The target is a glutamine amidotransferase from Bacilli, or possibly one domain of it. The binding site is a largely hydrophobic patch of strands and loops, bordered by a helix bearing charged side chains.

Target sequence: MRINIIQHTPNERPGSILDWAHDRGHDVYIYHPYQFGILPKVEATDMLVIMGGPMSVNDDIDWIEFERDIIRELAEKDVPIYGACFGAQQIAKTFGAKITTSTAKEVGWAPVYLKSERIPGIYNKLTAMHWHGEMFEVPNNGELLFSSDLLENQGFIIGDRIVGLQFHF

The starting binder is an 82-residue miniprotein with three helices: MKGVSKETLEEFEELIEKMKKAMDKVGNKMIFFVILLMMIDQMGNFLERVKDEIEEEDREEEMKEFTKQMKKSLEKMEKYFS

The two are predicted to dock like this:
């Protein structure tokens, strides 16, 4: 399948997603909209992966808004979508959740806890890398997936095909 | 790796490959895809800890026990999405 990855900064790379896709023979294309505003096409996307970045989803930058249009269109087509950090916030905002300044800043390695009954008895706690000054609501059409001690909303799922995680693992 | 038998290392690496293969099978169930991705990252992090933090004489047993626990976790997930 064709996996389109949106990478928002040179240092926040897809990591194990690339290793998996390479080993399994999937086609991967990486887009860097912060350079020239180039984003993947909806009709050429079998999975969308959205990496983190230093921007705010509330920044007045055209490609940030256009990225949310792509997320919305792909969701309507039932295309799998994964977002990390900024990418998760972009998904959340696409579906009407508010992104606000965090009441507690999380920086560094700290635990997150699985809050979903979709996978009973697996990974009720893991250590994750946090770097965020903004937080998100769980979208109204979504379910809480992970929490931390400081912030309730660290991850969500929408249906079976869209996952957003505020943290890195 | 010094202190780890060829058989033990091969079982560890085979488990990673099994997880990558399972990521194809979960299809449109992204929760399983993300959890499998997390498990693969944990295996990589563990391998680095073995190299950096575990004495050569303890490595074989530590790797065997970790591989056993990760294999149990994968089996639970496979039952859930089969």
């Amino acid at each position: 399948m064709r996996i389109n990855i949106i990478q928002h900064t040179p240092n926040e790379r897809p990591g194990s997603i690339l290793d998996w896709a390479h080993d399994r023979g999937h086609d991967v294309y990486i887009y860097h909209p912060y350079q020239f505003g180039i984003l993947p096409k909806v009709e050429a996307t079998d999975m969308l992966v959205i990496m983190g970045g230093p921007m705010s989803v509330n920044d007045d930058i055209d490609w940030i808004e256009f990225e949310r249009d792509i997320i919305r269109e792909l969701a309507e087509k039932d295309v799998p979508i994964y977002g990390a950090c900024f990418g998760a916030q972009q998904i959340a905002k696409t579906f009407g959740a508010k992104i606000t300044t965090s009441t507690a800043k999380e920086v560094g390695w700290a635990p997150v806890y699985l809050k979903s009954e979709r996978i009973p008895g697996i990974y009720n706690k893991l250590t994750a890398m946090h770097w965020h000054g903004e937080m998100f609501e769980v979208p109204n059409n979504g379910e809480l997936l992970f929490s931390s001690d400081l912030l309730e909303n660290q991850g969500f799922i929408i249906g079976d095909r869209i996952v957003g995680l505020q943290f890195h693992f | 790796m010094k202190g780890v038998s060829k058989e033990t290392l091969e079982e560890f690496e085979e488990l990673i490959e099994k997880m990558k293969k399972a990521m194809d099978k979960v299809g449109n169930k992204m929760i399983f895809f993300v959890i499998l991705l997390m498990m693969i990252d944990q295996m990589g992090n563990f391998l680095e800890r073995v190299k950096d933090e575990i004495e050569e004489e303890d490595r074989e047993e530590e790797m065997k026990e970790f591989t056993k626990q990760m294999k149990k976790s994968l089996e639970k997930m496979e039952k859930y999405f089969s």

All structures and binding effects here are computed, and none has been measured. Each mutant is made from the template, the best design so far, and compared with it. Changes are always in the binder, and the partners named for a binder residue belong to the target.

What happens when Phe32 goes to Asn and Tyr80 to His, given that they rest against the target's Ile119 and Pro120, respectively? The pair is predicted to be neutral and is not kept. Asn32 has no lasting partner, while His80 still meets Pro120, so neither original ring seems essential.

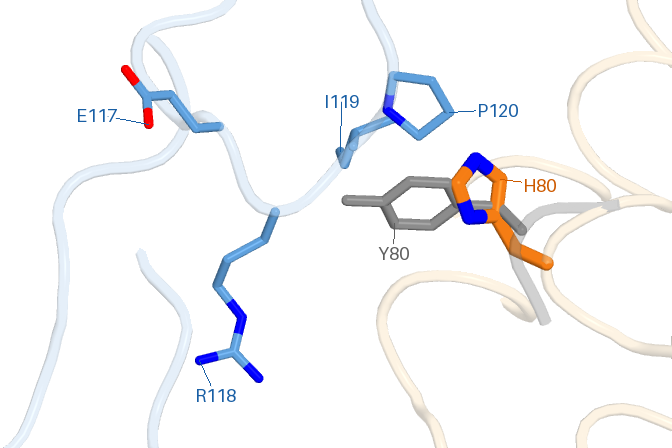
Tyr80 to His near the target's Ile119 and Pro120, with the old side chain gray, the new one orange and target residues blue. Here and below, any dashes link polar atoms that lie close in one sampled model; the text goes by what most predictions agree on, which may be fewer bonds.

Gly27, in the binder's first loop, makes no steady contact, so what does Gly27 to Val do? Computed binding goes up, and this mutant becomes the template. Val27 nestles against the target's Met1, Trp20 and Met47, probably covering hydrophobic surface that glycine left bare.

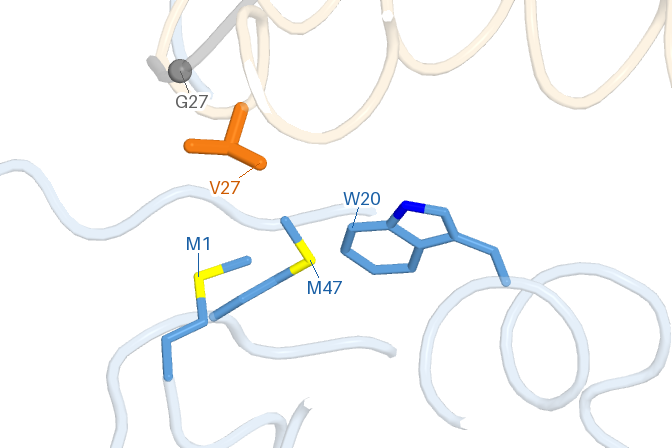
Gly27 to Val, with the target's Met1, Trp20 and Met47.

How does Ser73 to Asp fare, where the third helix only grazes the target's Ile122? Computed binding holds level, and Ser73 stays. Aspartate is just as marginal a contact, suggesting that the position lies at the fringe.

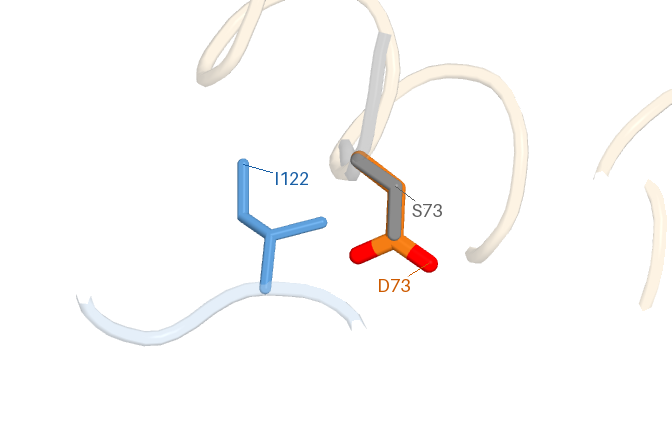
Ser73 to Asp beside the target's Ile122.

Loop residue Asn28 hydrogen-bonds to the target's Arg161; what follows from Asn28 to Asp? The change is predicted to be neutral and is dropped. Despite its negative charge, Asp28 forms no salt bridge and only brushes Arg161 and Asp160, whose like charge may offset any attraction.

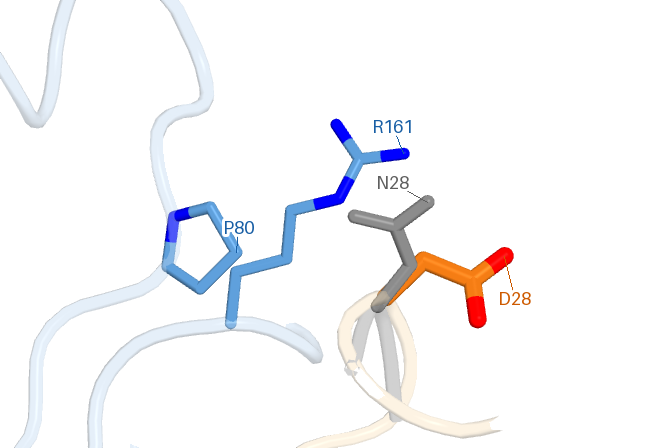
Asn28 to Asp, with the target's Pro80 and Arg161.

What about Leu37 to Phe, where the second helix lies against the target's Ser16, Ile17 and Phe169? This is computed to be unfavorable, so leucine remains. Phe37 keeps all three partners and adds Tyr82, while the binder's Lys20 loses its contact with Arg24. The large ring may crowd the site, though the contacts alone do not explain the loss.

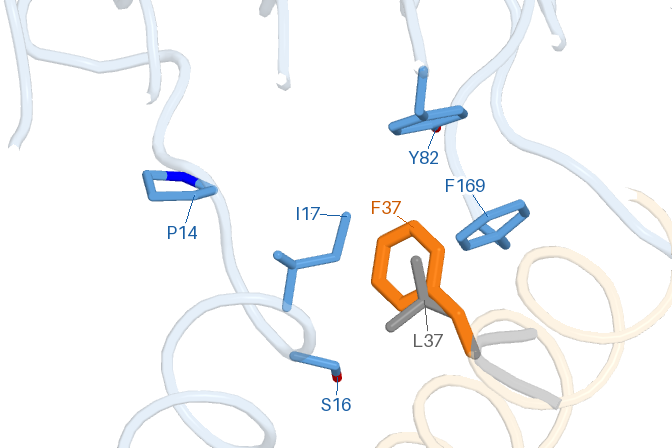
Leu37 to Phe among the target's Ser16, Ile17, Tyr82 and Phe169.

And Leu37 to His, starting from those same three contacts? It comes out even in the prediction and is not adopted. His37 hydrogen-bonds to the target's Ser16 and touches Ile17 and Tyr82, but the binder's Met38 loses Phe146 and Phe167. A smaller, polar ring may make up in hydrogen bonding what it costs in packing.

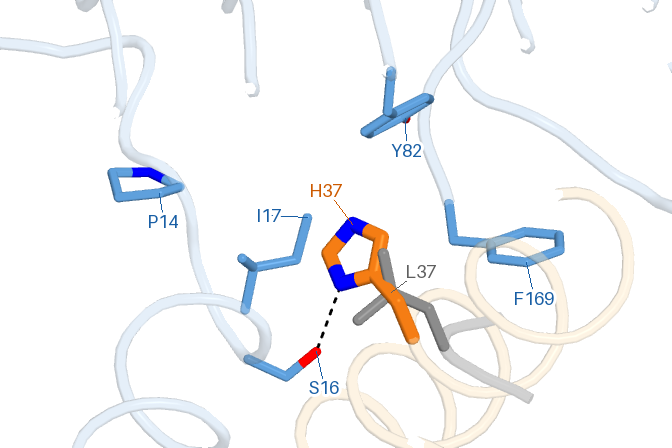
Leu37 to His among the target's Ser16, Ile17, Tyr82 and Phe169.

Val27 touches the target's Met1, Trp20 and Met47, so how does Val27 to Leu compare? Computed binding is about the same, and valine stays. Leu27 retains both methionines but loses Trp20, and the binder's Asn28 lets go of Arg161. Either aliphatic side chain appears to serve.

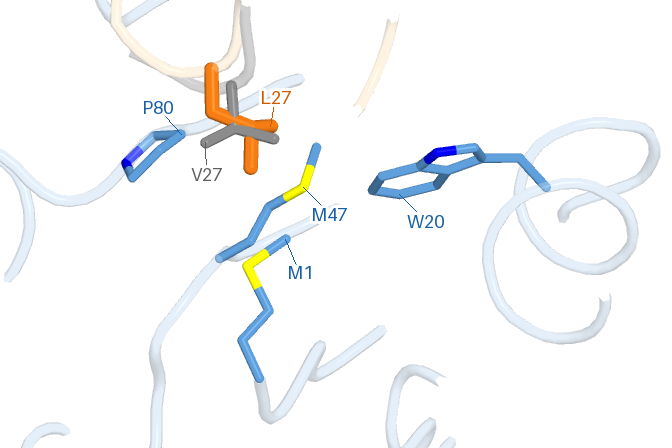
Val27 to Leu, with the target's Met1, Trp20, Met47 and Pro80.

What does Tyr80 to Ile do, with the tyrosine now lying against the target's Pro120 and Ile122? It is predicted to be neutral and is set aside. Ile80 only skims Arg118, Ile119, Pro120 and Ile122, which suggests that the ring's contacts contribute little.

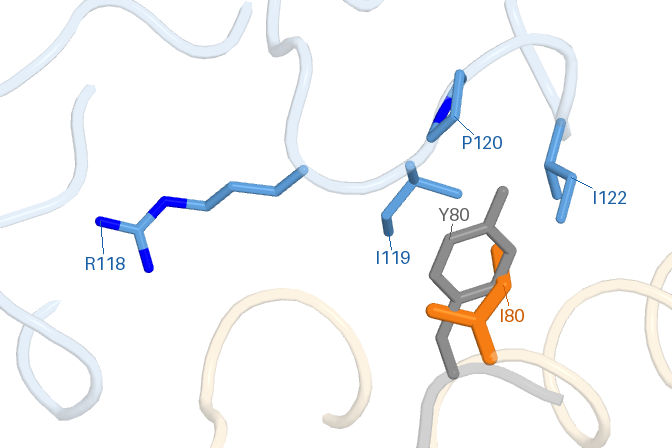
Tyr80 to Ile beside the target's Arg118, Ile119, Pro120 and Ile122.

Asp41 hydrogen-bonds to the target's Ser16 and touches Phe169; what comes of Asp41 to Glu? The prediction hardly moves, and Asp41 remains. Glu41 keeps both partners and adds a hydrogen bond to the Ser16 backbone, so the two acids seem to do much the same job.

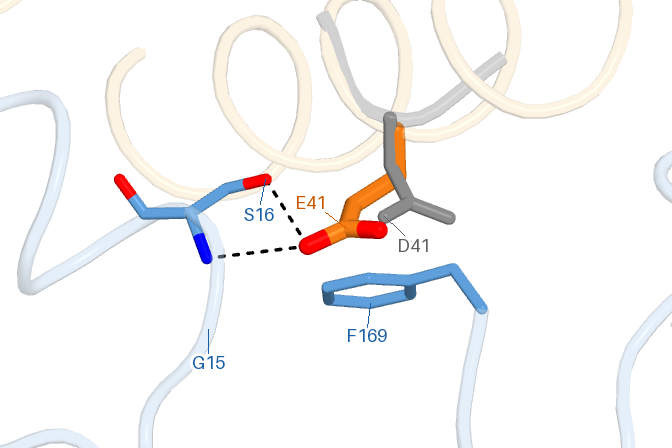
Asp41 to Glu, with the target's Gly15, Ser16 and Phe169.

How about Lys76 to Val, where lysine leans on the target's Ile122? Computed binding is essentially unchanged, and the change is not kept. Val76 still meets Ile122. Elsewhere the binder gains contacts with Leu114 and Ile119 and loses some with Tyr123, perhaps an even trade.

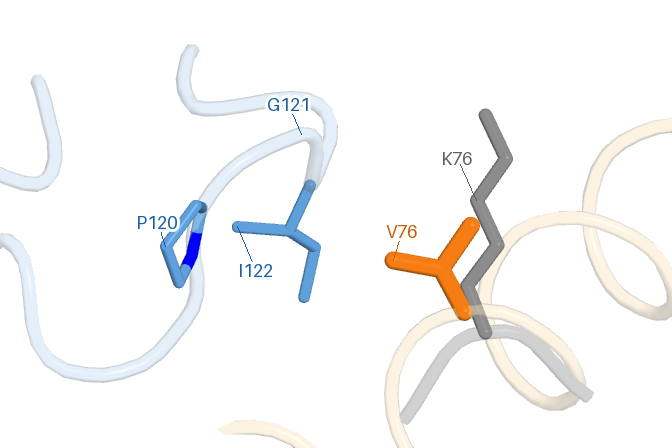
Lys76 to Val near the target's Pro120, Gly121 and Ile122.

With that same lysine against the target's Ile122, what does Lys76 to Gln bring? This is predicted to be neutral, leaving the template as it is. Gln76 preserves the contact, which apparently needs no positive charge.

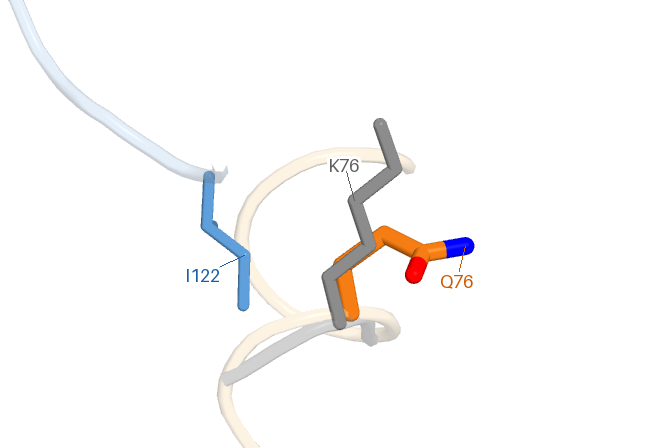
Lys76 to Gln beside the target's Ile122.

Glu17 forms a salt bridge with the target's Arg24, and Tyr80 touches Pro120 and Ile122; what if Glu17 goes to Ser and Tyr80 to Leu? The mutant comes out ahead in the prediction and becomes the template. Ser17 has no steady partner, while Leu80 settles against Ile119. Leucine may fit this hydrophobic loop better, or removing Glu17 may ease repulsion from the target's Asp23. Neither change is tested alone, so the credit cannot be assigned.

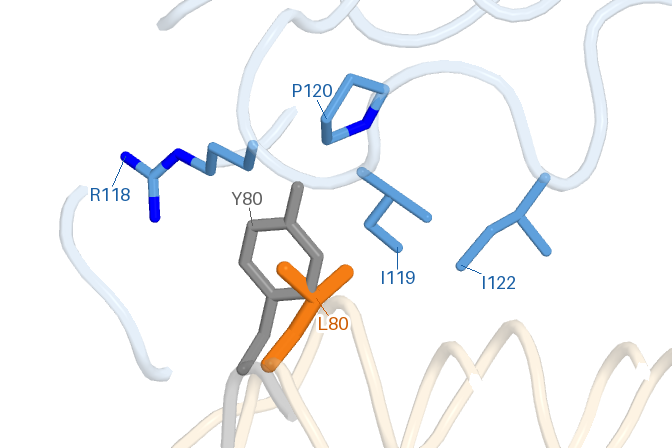
Tyr80 to Leu beside the target's Arg118, Ile119, Pro120 and Ile122.

What results from Lys20 to Tyr with Gly44 to Arg, when the lysine touches the target's Trp20 and Arg24 and pairs with Asp23, and the glycine has no steady contact? Together they are predicted to be neutral, and neither is kept. Tyr20 retains those neighbors and adds Asp19, but gives up the salt bridge. Arg44 forms one with Asp19 and hydrogen-bonds to Ser16, so gains and losses may cancel.

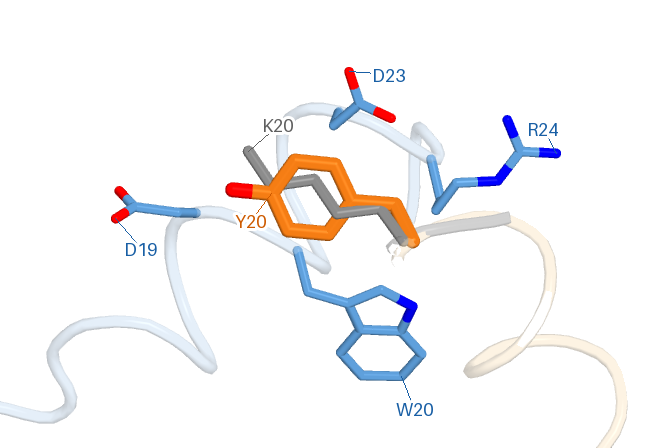
Lys20 to Tyr, with the target's Asp19, Trp20, Asp23 and Arg24.

Asn28 hydrogen-bonds to the target's Arg161, and Gln69 has no regular partner; how do Asn28 to Gly and Gln69 to Glu fare together? Computed binding stays level, and the template stands. Gly28 barely reaches Asp160 and Arg161, and Glu69 remains out of contact. The hydrogen bond again looks dispensable.

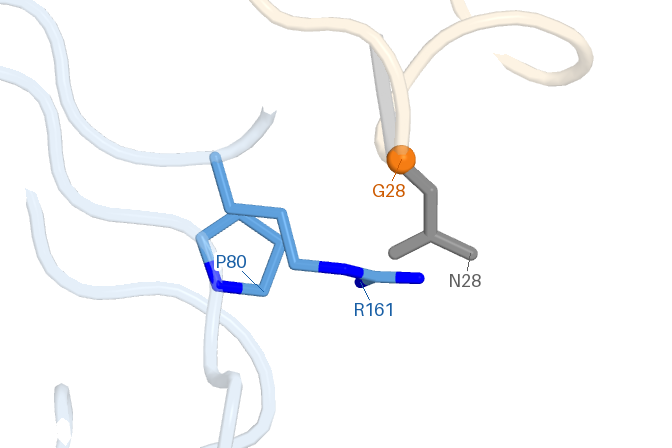
Asn28 to Gly, with the target's Pro80 and Arg161.

What about Lys21 to Asp, where lysine lies alongside the target's Arg24? The charge reversal is predicted to be neutral and is dropped. Asp21 forms a salt bridge with Arg24, and the binder's Ser17 hydrogen-bonds to it too. However, the binder's Asp24 loses its own bridge, so the arginine seems mostly to swap partners.

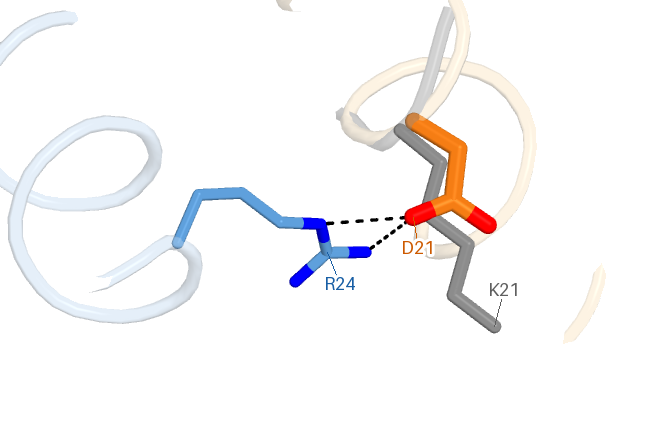
Lys21 to Asp beside the target's Arg24.

Met77 touches the target's Ile122, so what does Met77 to Phe do? It comes out even in the prediction, and methionine stays. Phe77 meets Ile119 instead, apparently exchanging one hydrophobic contact for a similar one.

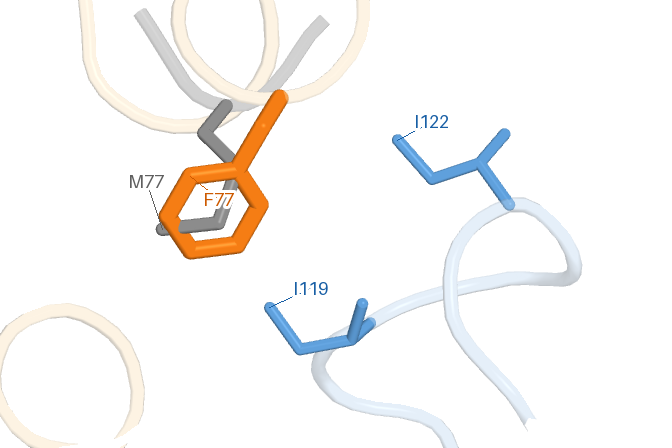
Met77 to Phe, with the target's Ile119 and Ile122.

The best design overall carries Gly27 to Val, Glu17 to Ser and Tyr80 to Leu. It comes out far ahead of the start in the prediction, with a confidently modelled interface.

Final sequence: MKGVSKETLEEFEELISKMKKAMDKVVNKMIFFVILLMMIDQMGNFLERVKDEIEEEDREEEMKEFTKQMKKSLEKMEKLFS

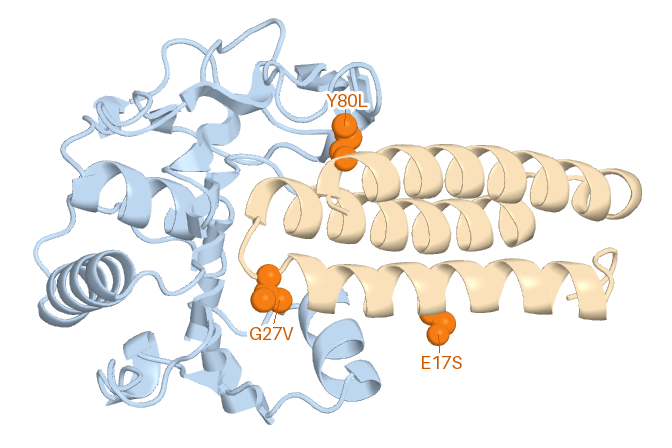
The final complex, with the target pale blue, the binder pale orange and the side chains that differ from the start as orange spheres.

The predictions favor a hydrophobic second helix at the heart of the interface. The binder's Met30, Ile31, Phe33, Val34, Ile35, Leu37 and Met38 cover target residues including Met47, Tyr82, Ile119, Phe146 and Phe169, although of these binder positions only 37 is varied. Around them, binder Asp24 pairs with the target's Arg24, Lys20 with Asp23, and Asp41 with Ser16.

The clearest computed preference is for an aliphatic side chain, valine or leucine, at binder position 27, against the target's Met1 and Met47. Leu80 is favored in company with Ser17. Position 37 suits leucine and tolerates histidine, while position 41 accepts either acid and positions 28, 73, 76 and 77 tolerate the replacements tried. The predictions argue against glycine at 27 and phenylalanine at 37, and against counting on new salt bridges or hydrogen bonds at the rim, which bring no clear computed gain here.